# Editing an antibody Fv against PqqD

The starting design is an antibody Fv that sits against a largely helical surface of bacterial pyrroloquinoline quinone biosynthesis protein PqqD. All structures and outcomes here are computed predictions, not assay measurements.

Target: MEPTDLKDLTFSKKEDFVTREIAGETIIVPIRKQAGDLESIYTLNELGTTIWGMIDGKTKVSKIIEAIHENYNTSRENAARDVVEFLQSLEEARLIQSSK

Starting design: VH: EVQLVESGGGLVQPGGSLRLSCAASGFKFLLYSMNWVRQAPGKGLEWVGEITPSLFDYTTHYAESVKGRFTISRDDSKNSLYLQMNSLKTEDTAVYYCARFVDNSNFFGDLIGIRDPWGQGTTVTVSS VL: DIVMTQTPLSLSVTPGQPASISCKSSQSLVDSDGNTKLNWVLQKPGQSPQRLIYEASNRDSGVPDRFSGSGSGTDFTLKISRVEAEDVGVYYCMQLYGNVTFGQGTKLEIK

Structure prediction before any mutation:
Amino acid sequence: MEPTDLKDLTFSKKEDFVTREIAGETIIVPIRKQAGDLESIYTLNELGTTIWGMIDGKTKVSKIIEAIHENYNTSRENAARDVVEFLQSLEEARLIQSSK
Amino acid sequence: EVQLVESGGGLVQPGGSLRLSCAASGFKFLLYSMNWVRQAPGKGLEWVGEITPSLFDYTTHYAESVKGRFTISRDDSKNSLYLQMNSLKTEDTAVYYCARFVDNSNFFGDLIGIRDPWGQGTTVTVSS
Amino acid sequence: DIVMTQTPLSLSVTPGQPASISCKSSQSLVDSDGNTKLNWVLQKPGQSPQRLIYEASNRDSGVPDRFSGSGSGTDFTLKISRVEAEDVGVYYCMQLYGNVTFGQGTKLEIK
């Protein structure tokens, strides 16, 4: 049964890119090119790099929010909004997919 | 690829009811807030309302012109968005679009978003 | 609700000439993160609307660089440096700070 509640979803990284972490920040470069694919370099700041490291196919969205709330001195409500918006952006960029 | 397909439009008398559906595919539907927008013939765009994801308790917000008459719901297991329209008025005559609005500015990095399509719309005509 | 006021409501332009559309909001659209919640949307004849500009000044992928957005707080402008035939349609400013609202639209036509 697939989760129907966003807080219980897990995500995993897709495999069509190369990453480099430099000074706590992450650079992501897509490596597959097909007609219609975006040719972009994505950058993640320190907080984004932390979330990126938690996208491992088994960490629930609720736990990612908790980690941001606890470790970066922000309200739970702000953490929830910001994390969800980030996951949306990563999915739009085709960098992540929901786990089964 | 992202697709949004509206259905359920038709001809209805003033005071009547109608239910619109929007079928979503190509993205993880339950992650996103969803919106209804309408456009009366020869007129501009008017936001109708939104429903948030389950994480935010499916909270709904409505334009004043429809508040109390329209209800937005979603079924995440069917990737579907709904608009229940009651007490319809002639000024509700419009093409109804479902849409998701994604904010590309991100607190955690610089990510270029893919342009979100709107659906093709479904036509509601309220007349005697 | 936040009122969005566009001017002009109609614009007829000779090909190759510039065009400018103004949008004013009834309150600031800058959120607590410093992001400006203002988009520009184009609806070409017979088509569904599509986004052109997000956060006041950022072009979406595939939007020609003759389109530019600018503005701050409550006053925003969309400019087309050299209008082409494919630019015809209705342009809307759209705010996402609160409950979404649109400007009245500006119809761009070719002379």
């Amino acid at each position: 049964m697939e989760p129907t509640d966003l807080k219980d979803l897990t995500f995993s990284k897709k495999e069509d890119f190369v990453t480099r972490e430099i000074a706590g920040e992450t650079i992501i470069v897509p490596i597959r090119k097909q007609a219609g694919d975006l040719e972009s370099i994505y950058t993640l700041n320190e907080l984004g790099t932390t979330i990126w490291g938690m996208i491992d196919g088994k960490t629930k969205v609720s736990k990612i929010i908790e980690a941001i709330h606890e470790n970066y001195n922000t309200s739970r409500e702000n953490a929830a909004r910001d994390v969800v918006e980030f996951l949306q952006s990563l999915e739009e960029a085709r960098l992540i997919q929901s786990s089964k | 690829e992202v697709q949004l397909v509206e259905s359920g439009g038709g001809l209805v008398q003033p005071g009547g009811s109608l239910r619109l559906s929007c079928a979503a595919s190509g993205f993880k539907f339950l992650l996103y807030s969803m919106n209804w927008v309408r456009q009366a013939p020869g007129k501009g765009l008017e936001w109708v309302g939104e429903i948030t994801p389950s994480l935010f308790d499916y909270t709904t917000h409505y334009a004043e012109s429809v508040k109390g008459r329209f209800t937005i719901s979603r079924d995440d297991s069917k990737n579907s968005l709904y608009l229940q329209m009651n007490s319809l008025k002639t000024e509700d005559t419009a093409v109804y679009y479902c849409a998701r609005f994604v904010d590309n500015s991100n607190f955690f990095g610089d990510l270029i978003g893919i342009r979100d399509p709107w659906g093709q719309g479904t036509t509601v005509t309220v007349s005697s | 609700d936040i009122v969005m006021t566009q001017t002009p409501l109609s614009l007829s332009v000779t090909p190759g000439q510039p065009a400018s559309i103004s949008c004013k909001s009834s309150q600031s659209l800058v959120d607590s993160d410093g992001n400006t919640k203002l988009n520009w949307v184009l609806q070409k004849p017979g088509q569904s609307p599509q986004r052109l500009i997000y956060e006041a000044s950022n072009r979406d992928s595939g939007v020609p660089d003759r389109f530019s957005g600018s503005g701050s707080g409550t006053d925003f402008t969309l400019k087309i440096s050299r209008v082409e035939a494919e630019d015809v349609g209705v342009y809307y400013c759209m705010q996402l700070y609160g409950n979404v609202t649109f400007g009245q639209g500006t119809k761009l036509e070719i002379k």

Binder residues are marked HC (heavy chain) or LC (light chain), and unmarked residues belong to the target. Numbering is sequential along each chain and follows no antibody scheme.

The heavy chain makes nearly the whole interface. CDR-H1 lies against L6, L9 and the helix bearing L87, Q88 and E91, while CDR-H2 meets D5 to K7 and the region around A80. CDR-H3 hydrogen-bonds to the backbone of T43 and N45 and covers a hydrophobic patch around F86.

## Step 1: HC R100H/L111Y

HC R100 forms a salt bridge with E92, and HC L111 rests against Y42, F86, S89 and L90. The predicted effect of replacing both is strongly negative, so the start remains the working design. No reliable pose emerges. A lost charge pair or crowding by tyrosine could each be responsible.

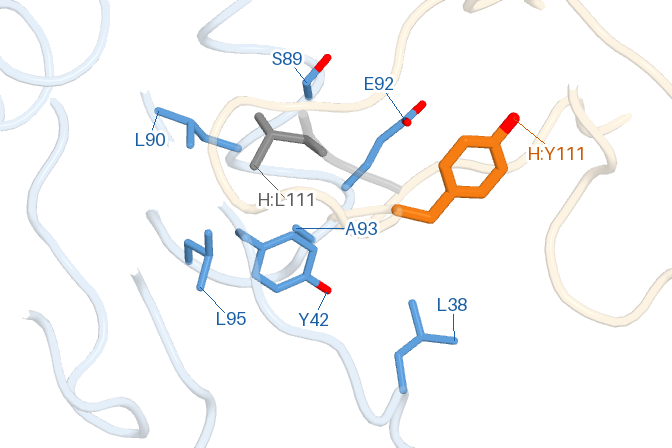
HC L111Y overlaid on the starting pose near Y42, S89 and L90, with the old side chain gray, the new one orange and target residues blue. Only one of the repeated predictions is pictured each time, with dashes for its possible hydrogen bonds; the description keeps to bonds found in a majority of the models.

## Step 2: HC L55V

HC L55, in CDR-H2, touches L6 and K7. Valine is predicted to be very harmful here and is not kept. The variant cannot be placed with confidence, so contacts offer no explanation.

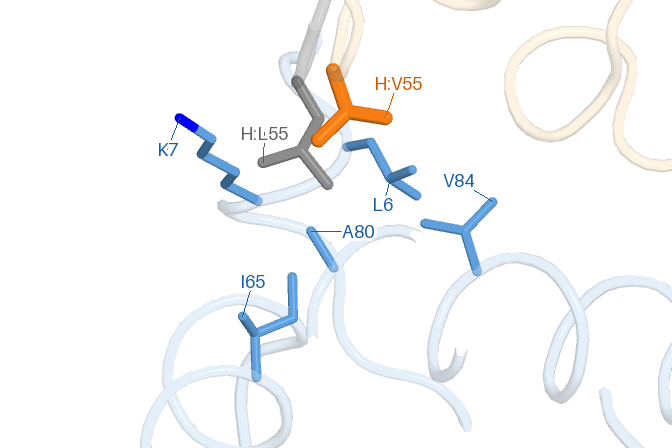
HC L55V beside L6, K7 and I65.

## Step 3: HC F107K/I112P

HC F107 lies on L47 and makes a backbone hydrogen bond to N45, while HC I112 only grazes S40 and Y42. The predicted effect is positive, and both edits enter the working design.

Lysine keeps the N45 bond and adds a salt bridge with D82, and proline settles against Y42 and A93. A positive charge plausibly suits this acidic stretch, and proline may steady the loop, but their contributions cannot be separated.

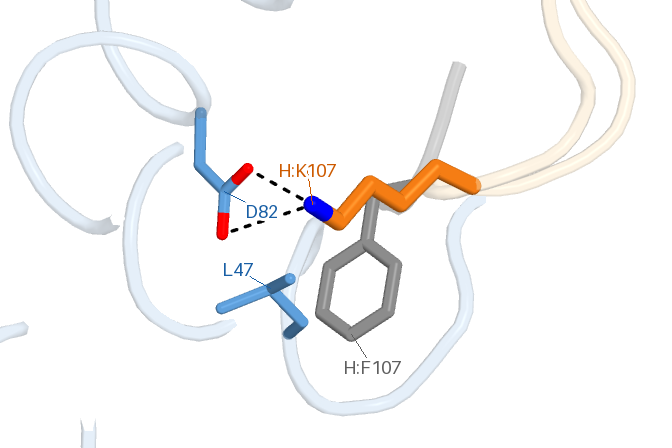
HC F107K with L47 and D82.

## Step 4: HC L31K

HC L31, in CDR-H1, nestles among L6, F11, L87, Q88 and E91. Lysine has a strongly negative predicted effect and is dropped. The pose becomes uncertain, probably because this largely nonpolar pocket cannot compensate for burying a charge.

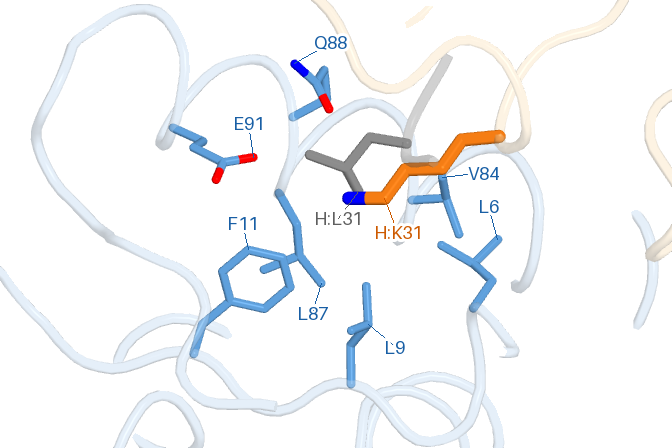
HC L31K among L6, F11, L87 and Q88.

## Step 5: HC L30T/K107G

HC L30 contacts L6 and L9, and HC K107 pairs with D82. Together the edits are predicted to be very harmful, and the working design stands. There is no dependable pose to inspect. Threonine offers less nonpolar surface, while glycine removes the charge and may loosen CDR-H3.

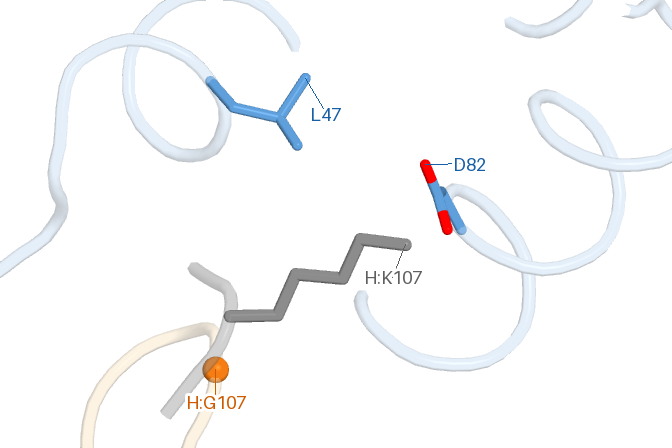
HC K107G overlaid on the working design's pose near L47 and D82.

## Step 6: HC L31R/L111W

HC L31 occupies the pocket by L6 and F11, and HC L111 touches Y42, L44, F86 and L90. The predicted effect is sharply negative, so neither edit stays. The complex has no settled geometry. Charge in the pocket is again a suspect, though tryptophan's bulk may contribute.

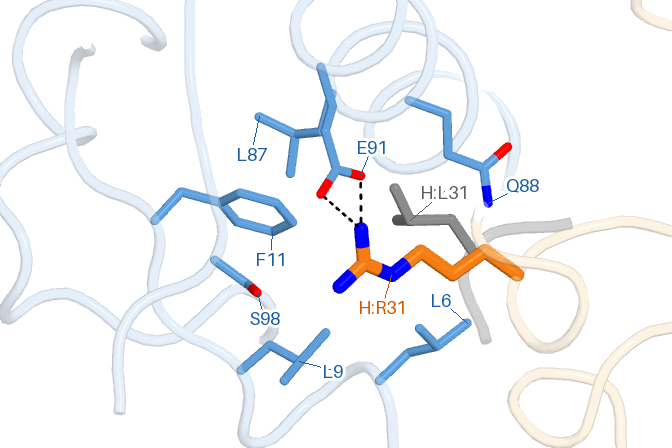
HC L31R with L6, F11, L87 and E91.

## Step 7: HC R115K

HC R115, in CDR-H3, forms a salt bridge with E92 but also sits near the positive R94. Lysine is predicted to be harmless, with no clear gain, so arginine stays. The new side chain only brushes E92. Relief from repulsion by R94 may offset the lost pairing.

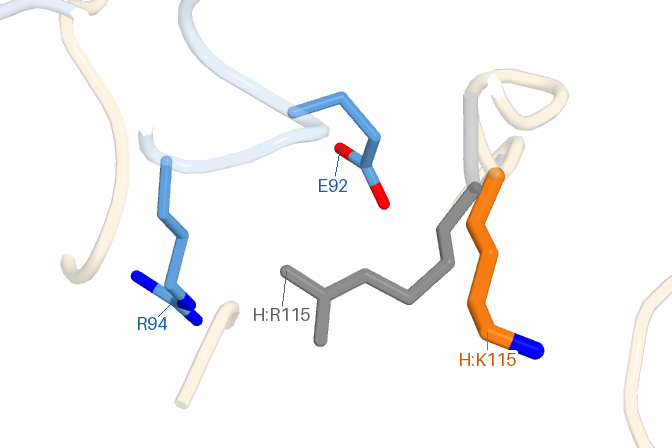
HC R115K near E92 and R94.

## Step 8: HC F108G

HC F108 bonds backbone to backbone with N45 and lies against L47, D82, E85 and F86. Glycine is predicted to be very harmful and is set aside. No trustworthy pose remains, suggesting that the loop needs a side chain here for packing, conformational restraint or both.

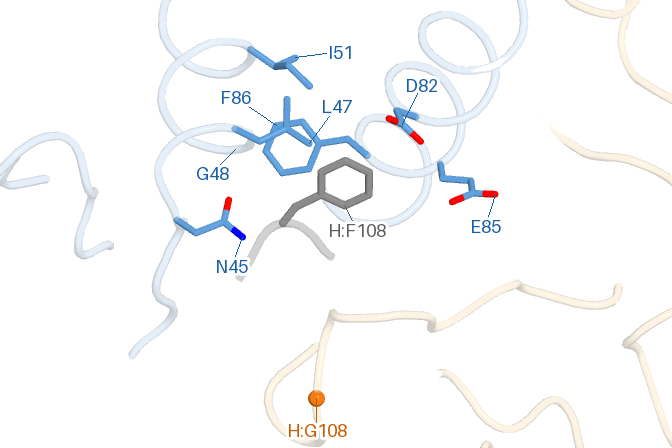
HC F108G overlaid on the working design's pose near N45, L47 and F86.

## Step 9: HC F56I/D103R

HC F56 covers A80 and V84, and HC D103 sits close to the similarly charged E85. This pair has a strongly negative predicted effect and is not carried forward.

Isoleucine touches E77 and A80, while arginine makes a backbone hydrogen bond to E85 but lands beside the positive R81. The pose shifts, and although HC E50 gains a salt bridge with R81, HC L31 loses F11 and L87. The charge reversal seems to trade one repulsion for another, but either edit could drive the shift.

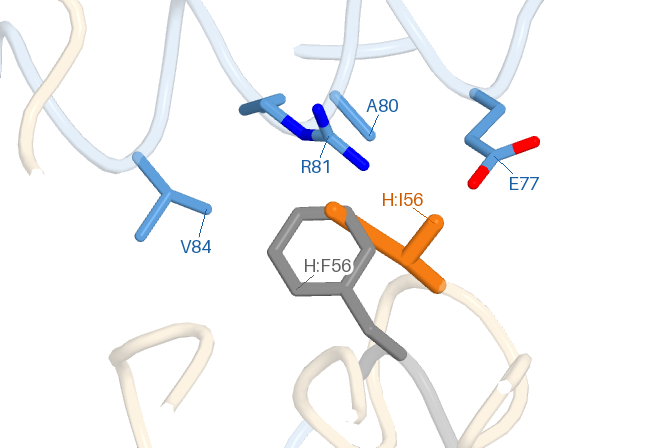
HC F56I with E77, A80, R81 and V84.

## Step 10: HC L55V/D110L

HC L55 now touches L6, K7 and I65, and HC D110 holds T43 through backbone hydrogen bonds. The combination is predicted to be helpful and joins the working design.

Valine retains L6 and K7, and leucine preserves the T43 bonds, so the contacts do not explain the gain. Since the same valine fares badly in step 2, its effect may depend on the rest of the design, or replacing the aspartate may outweigh its cost.

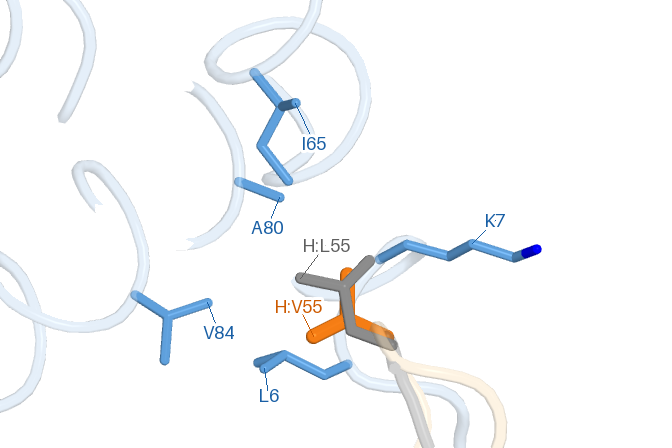
HC L55V near L6, K7, I65 and V84.

## Step 11: HC L31R

HC L31 still sits among L6, F11, L87, Q88 and E91. For arginine alone, the predicted effect is strongly negative, and leucine stays. As with lysine, no convincing pose results, which supports the idea that the pocket disfavors long, positively charged side chains.

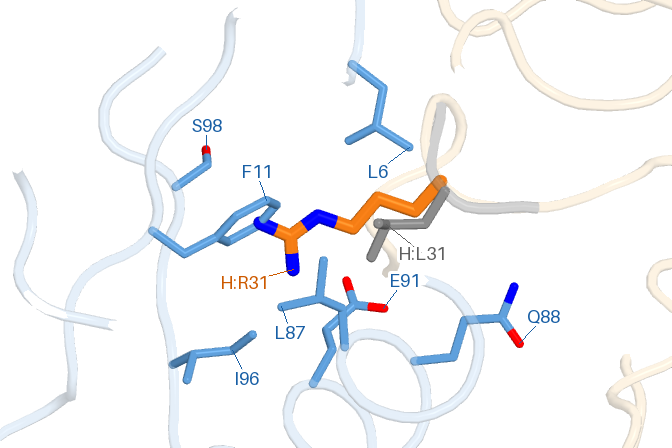
HC L31R overlaid on the working design's pose near L6, F11 and L87.

## Step 12: HC L110N/R115E

HC L110 bonds to T43 through its backbone, and HC R115 pairs with E92. These edits are predicted to be harmful and are discarded. Asparagine keeps the T43 bonds, whereas glutamate puts a negative charge beside E92. That repulsion is the likelier cause, though it is not tested alone.

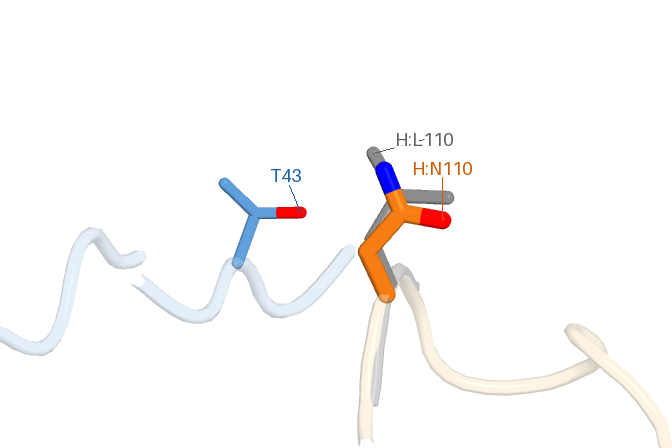
HC L110N beside T43.

## Step 13: HC S54N/L111W

HC S54 hydrogen-bonds to D5 and the L6 backbone, and HC L111 contacts Y42, L44 and F86. The predicted effect is negative, leaving the working design unchanged.

Asparagine bonds to the backbones of T4 and L6, and tryptophan extends to S89, L90 and L95. However, HC P112 loses its packing against A93, as does HC R115 against E92. The large ring may displace its neighbors, or the lost D5 hydrogen bond may matter.

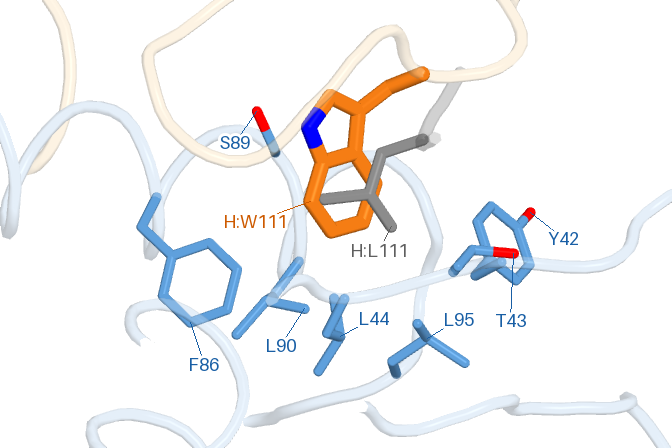
HC L111W among Y42, L44, F86, L90 and L95.

## Step 14: HC L110N/G113P

HC L110 pairs with the T43 backbone, and HC G113 scarcely reaches E92. The predicted effect is positive, and the working design takes both edits. Contacts at both positions are unchanged and give no explanation. Proline may favor the loop's bound shape, and asparagine may contribute as well.

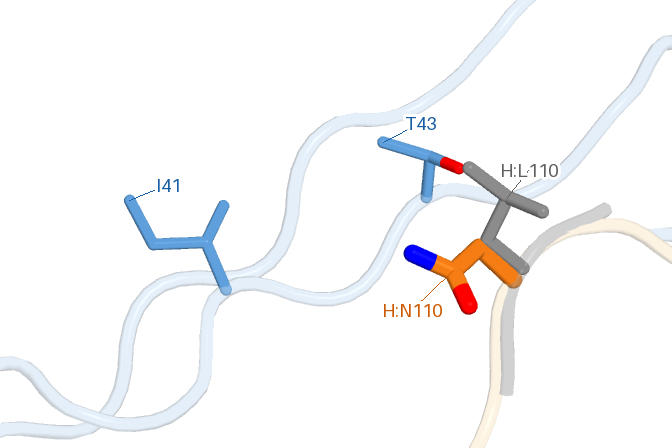
HC L110N with I41 and T43.

## Step 15: HC P53V

HC P53, in CDR-H2, makes no consistent contact with the target. Valine is predicted to be helpful and is kept. It touches L6, while HC V55 exchanges K7 for I65, HC F56 loses V84, and HC Y32 gains a hydrogen bond to the Q88 backbone. Added nonpolar cover on L6 and a small loop adjustment are plausible reasons.

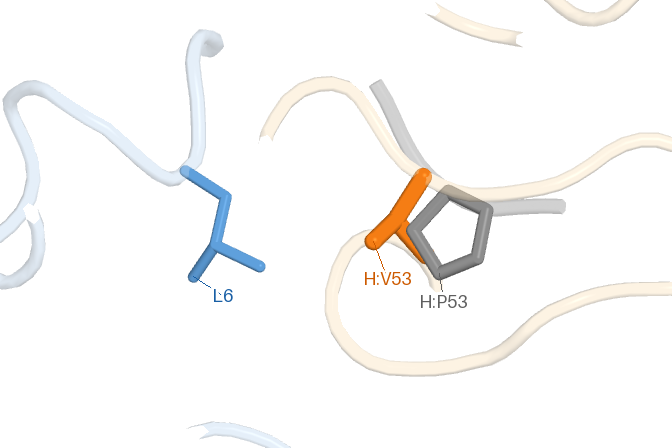
HC P53V next to L6.

## Step 16: HC L31N/F108L

HC L31 fills its pocket around F11 and L87, and HC F108 lies across L47, D82, E85 and F86. The pair is predicted to be harmful and is not adopted.

Asparagine retains L6 and the backbone bond to Q88 but gives up the rest of the pocket. Leucine keeps most of the phenylalanine's contacts, losing E85. Poorer hydrophobic filling at either site could account for the decline.

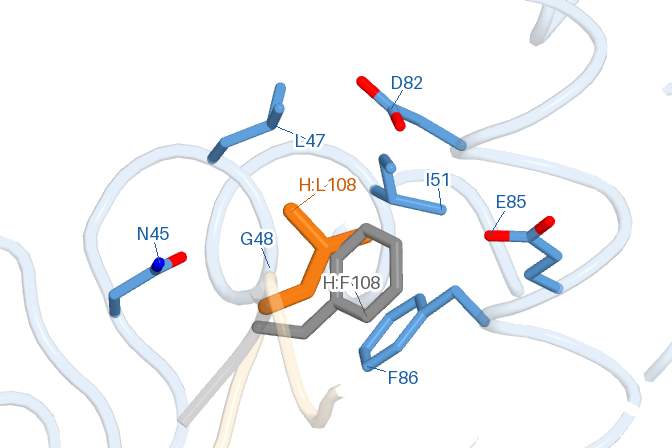
HC F108L with N45, L47, D82 and F86.

## The resulting design

The best design overall is the working design from step 15, which carries HC P53V/L55V/F107K/D110N/I112P/G113P. Its predicted binding is far better than that of the start, and its interface is modelled with confidence.

Final design: VH: EVQLVESGGGLVQPGGSLRLSCAASGFKFLLYSMNWVRQAPGKGLEWVGEITVSVFDYTTHYAESVKGRFTISRDDSKNSLYLQMNSLKTEDTAVYYCARFVDNSNKFGNLPPIRDPWGQGTTVTVSS VL: DIVMTQTPLSLSVTPGQPASISCKSSQSLVDSDGNTKLNWVLQKPGQSPQRLIYEASNRDSGVPDRFSGSGSGTDFTLKISRVEAEDVGVYYCMQLYGNVTFGQGTKLEIK

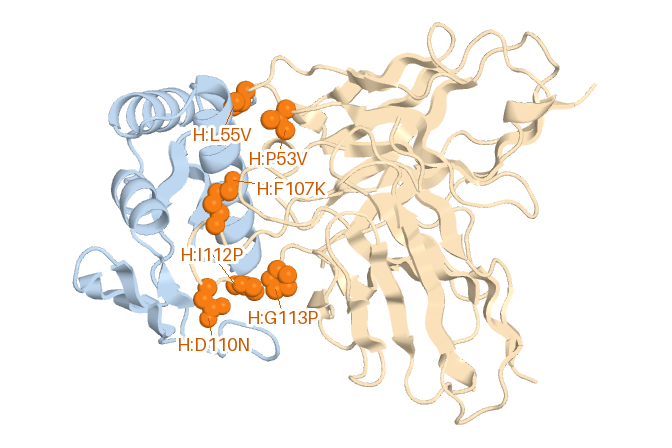
The whole final complex, with the target pale blue, the binder pale orange and side chains that differ from the start as orange spheres.

## What this target wants from a binder

The predictions favor hydrophobic side chains on two patches. Around L6, F11 and L87, they favor leucine at HC 31, with HC L30, HC V53 and HC V55 also covering L6, although the last is accepted only alongside other edits. Around Y42, L47 and F86, they favor phenylalanine at HC 108 and leucine at HC 111.

Positive charges suit the acidic helix, with HC K107 facing D82 and E85, and HC R100 and HC R115 facing E92. Lysine does about as well at HC 115. CDR-H3 holds T43 and N45 through its backbone, and the favored loop has an uncharged residue at HC 110 and prolines at HC 112 and HC 113.

The predictions most clearly disfavor a positive charge at HC 31 and glycine at HC 108. Paired edits also argue, less directly, against large aromatics at HC 111, an acid beside E92 and an arginine beside R81.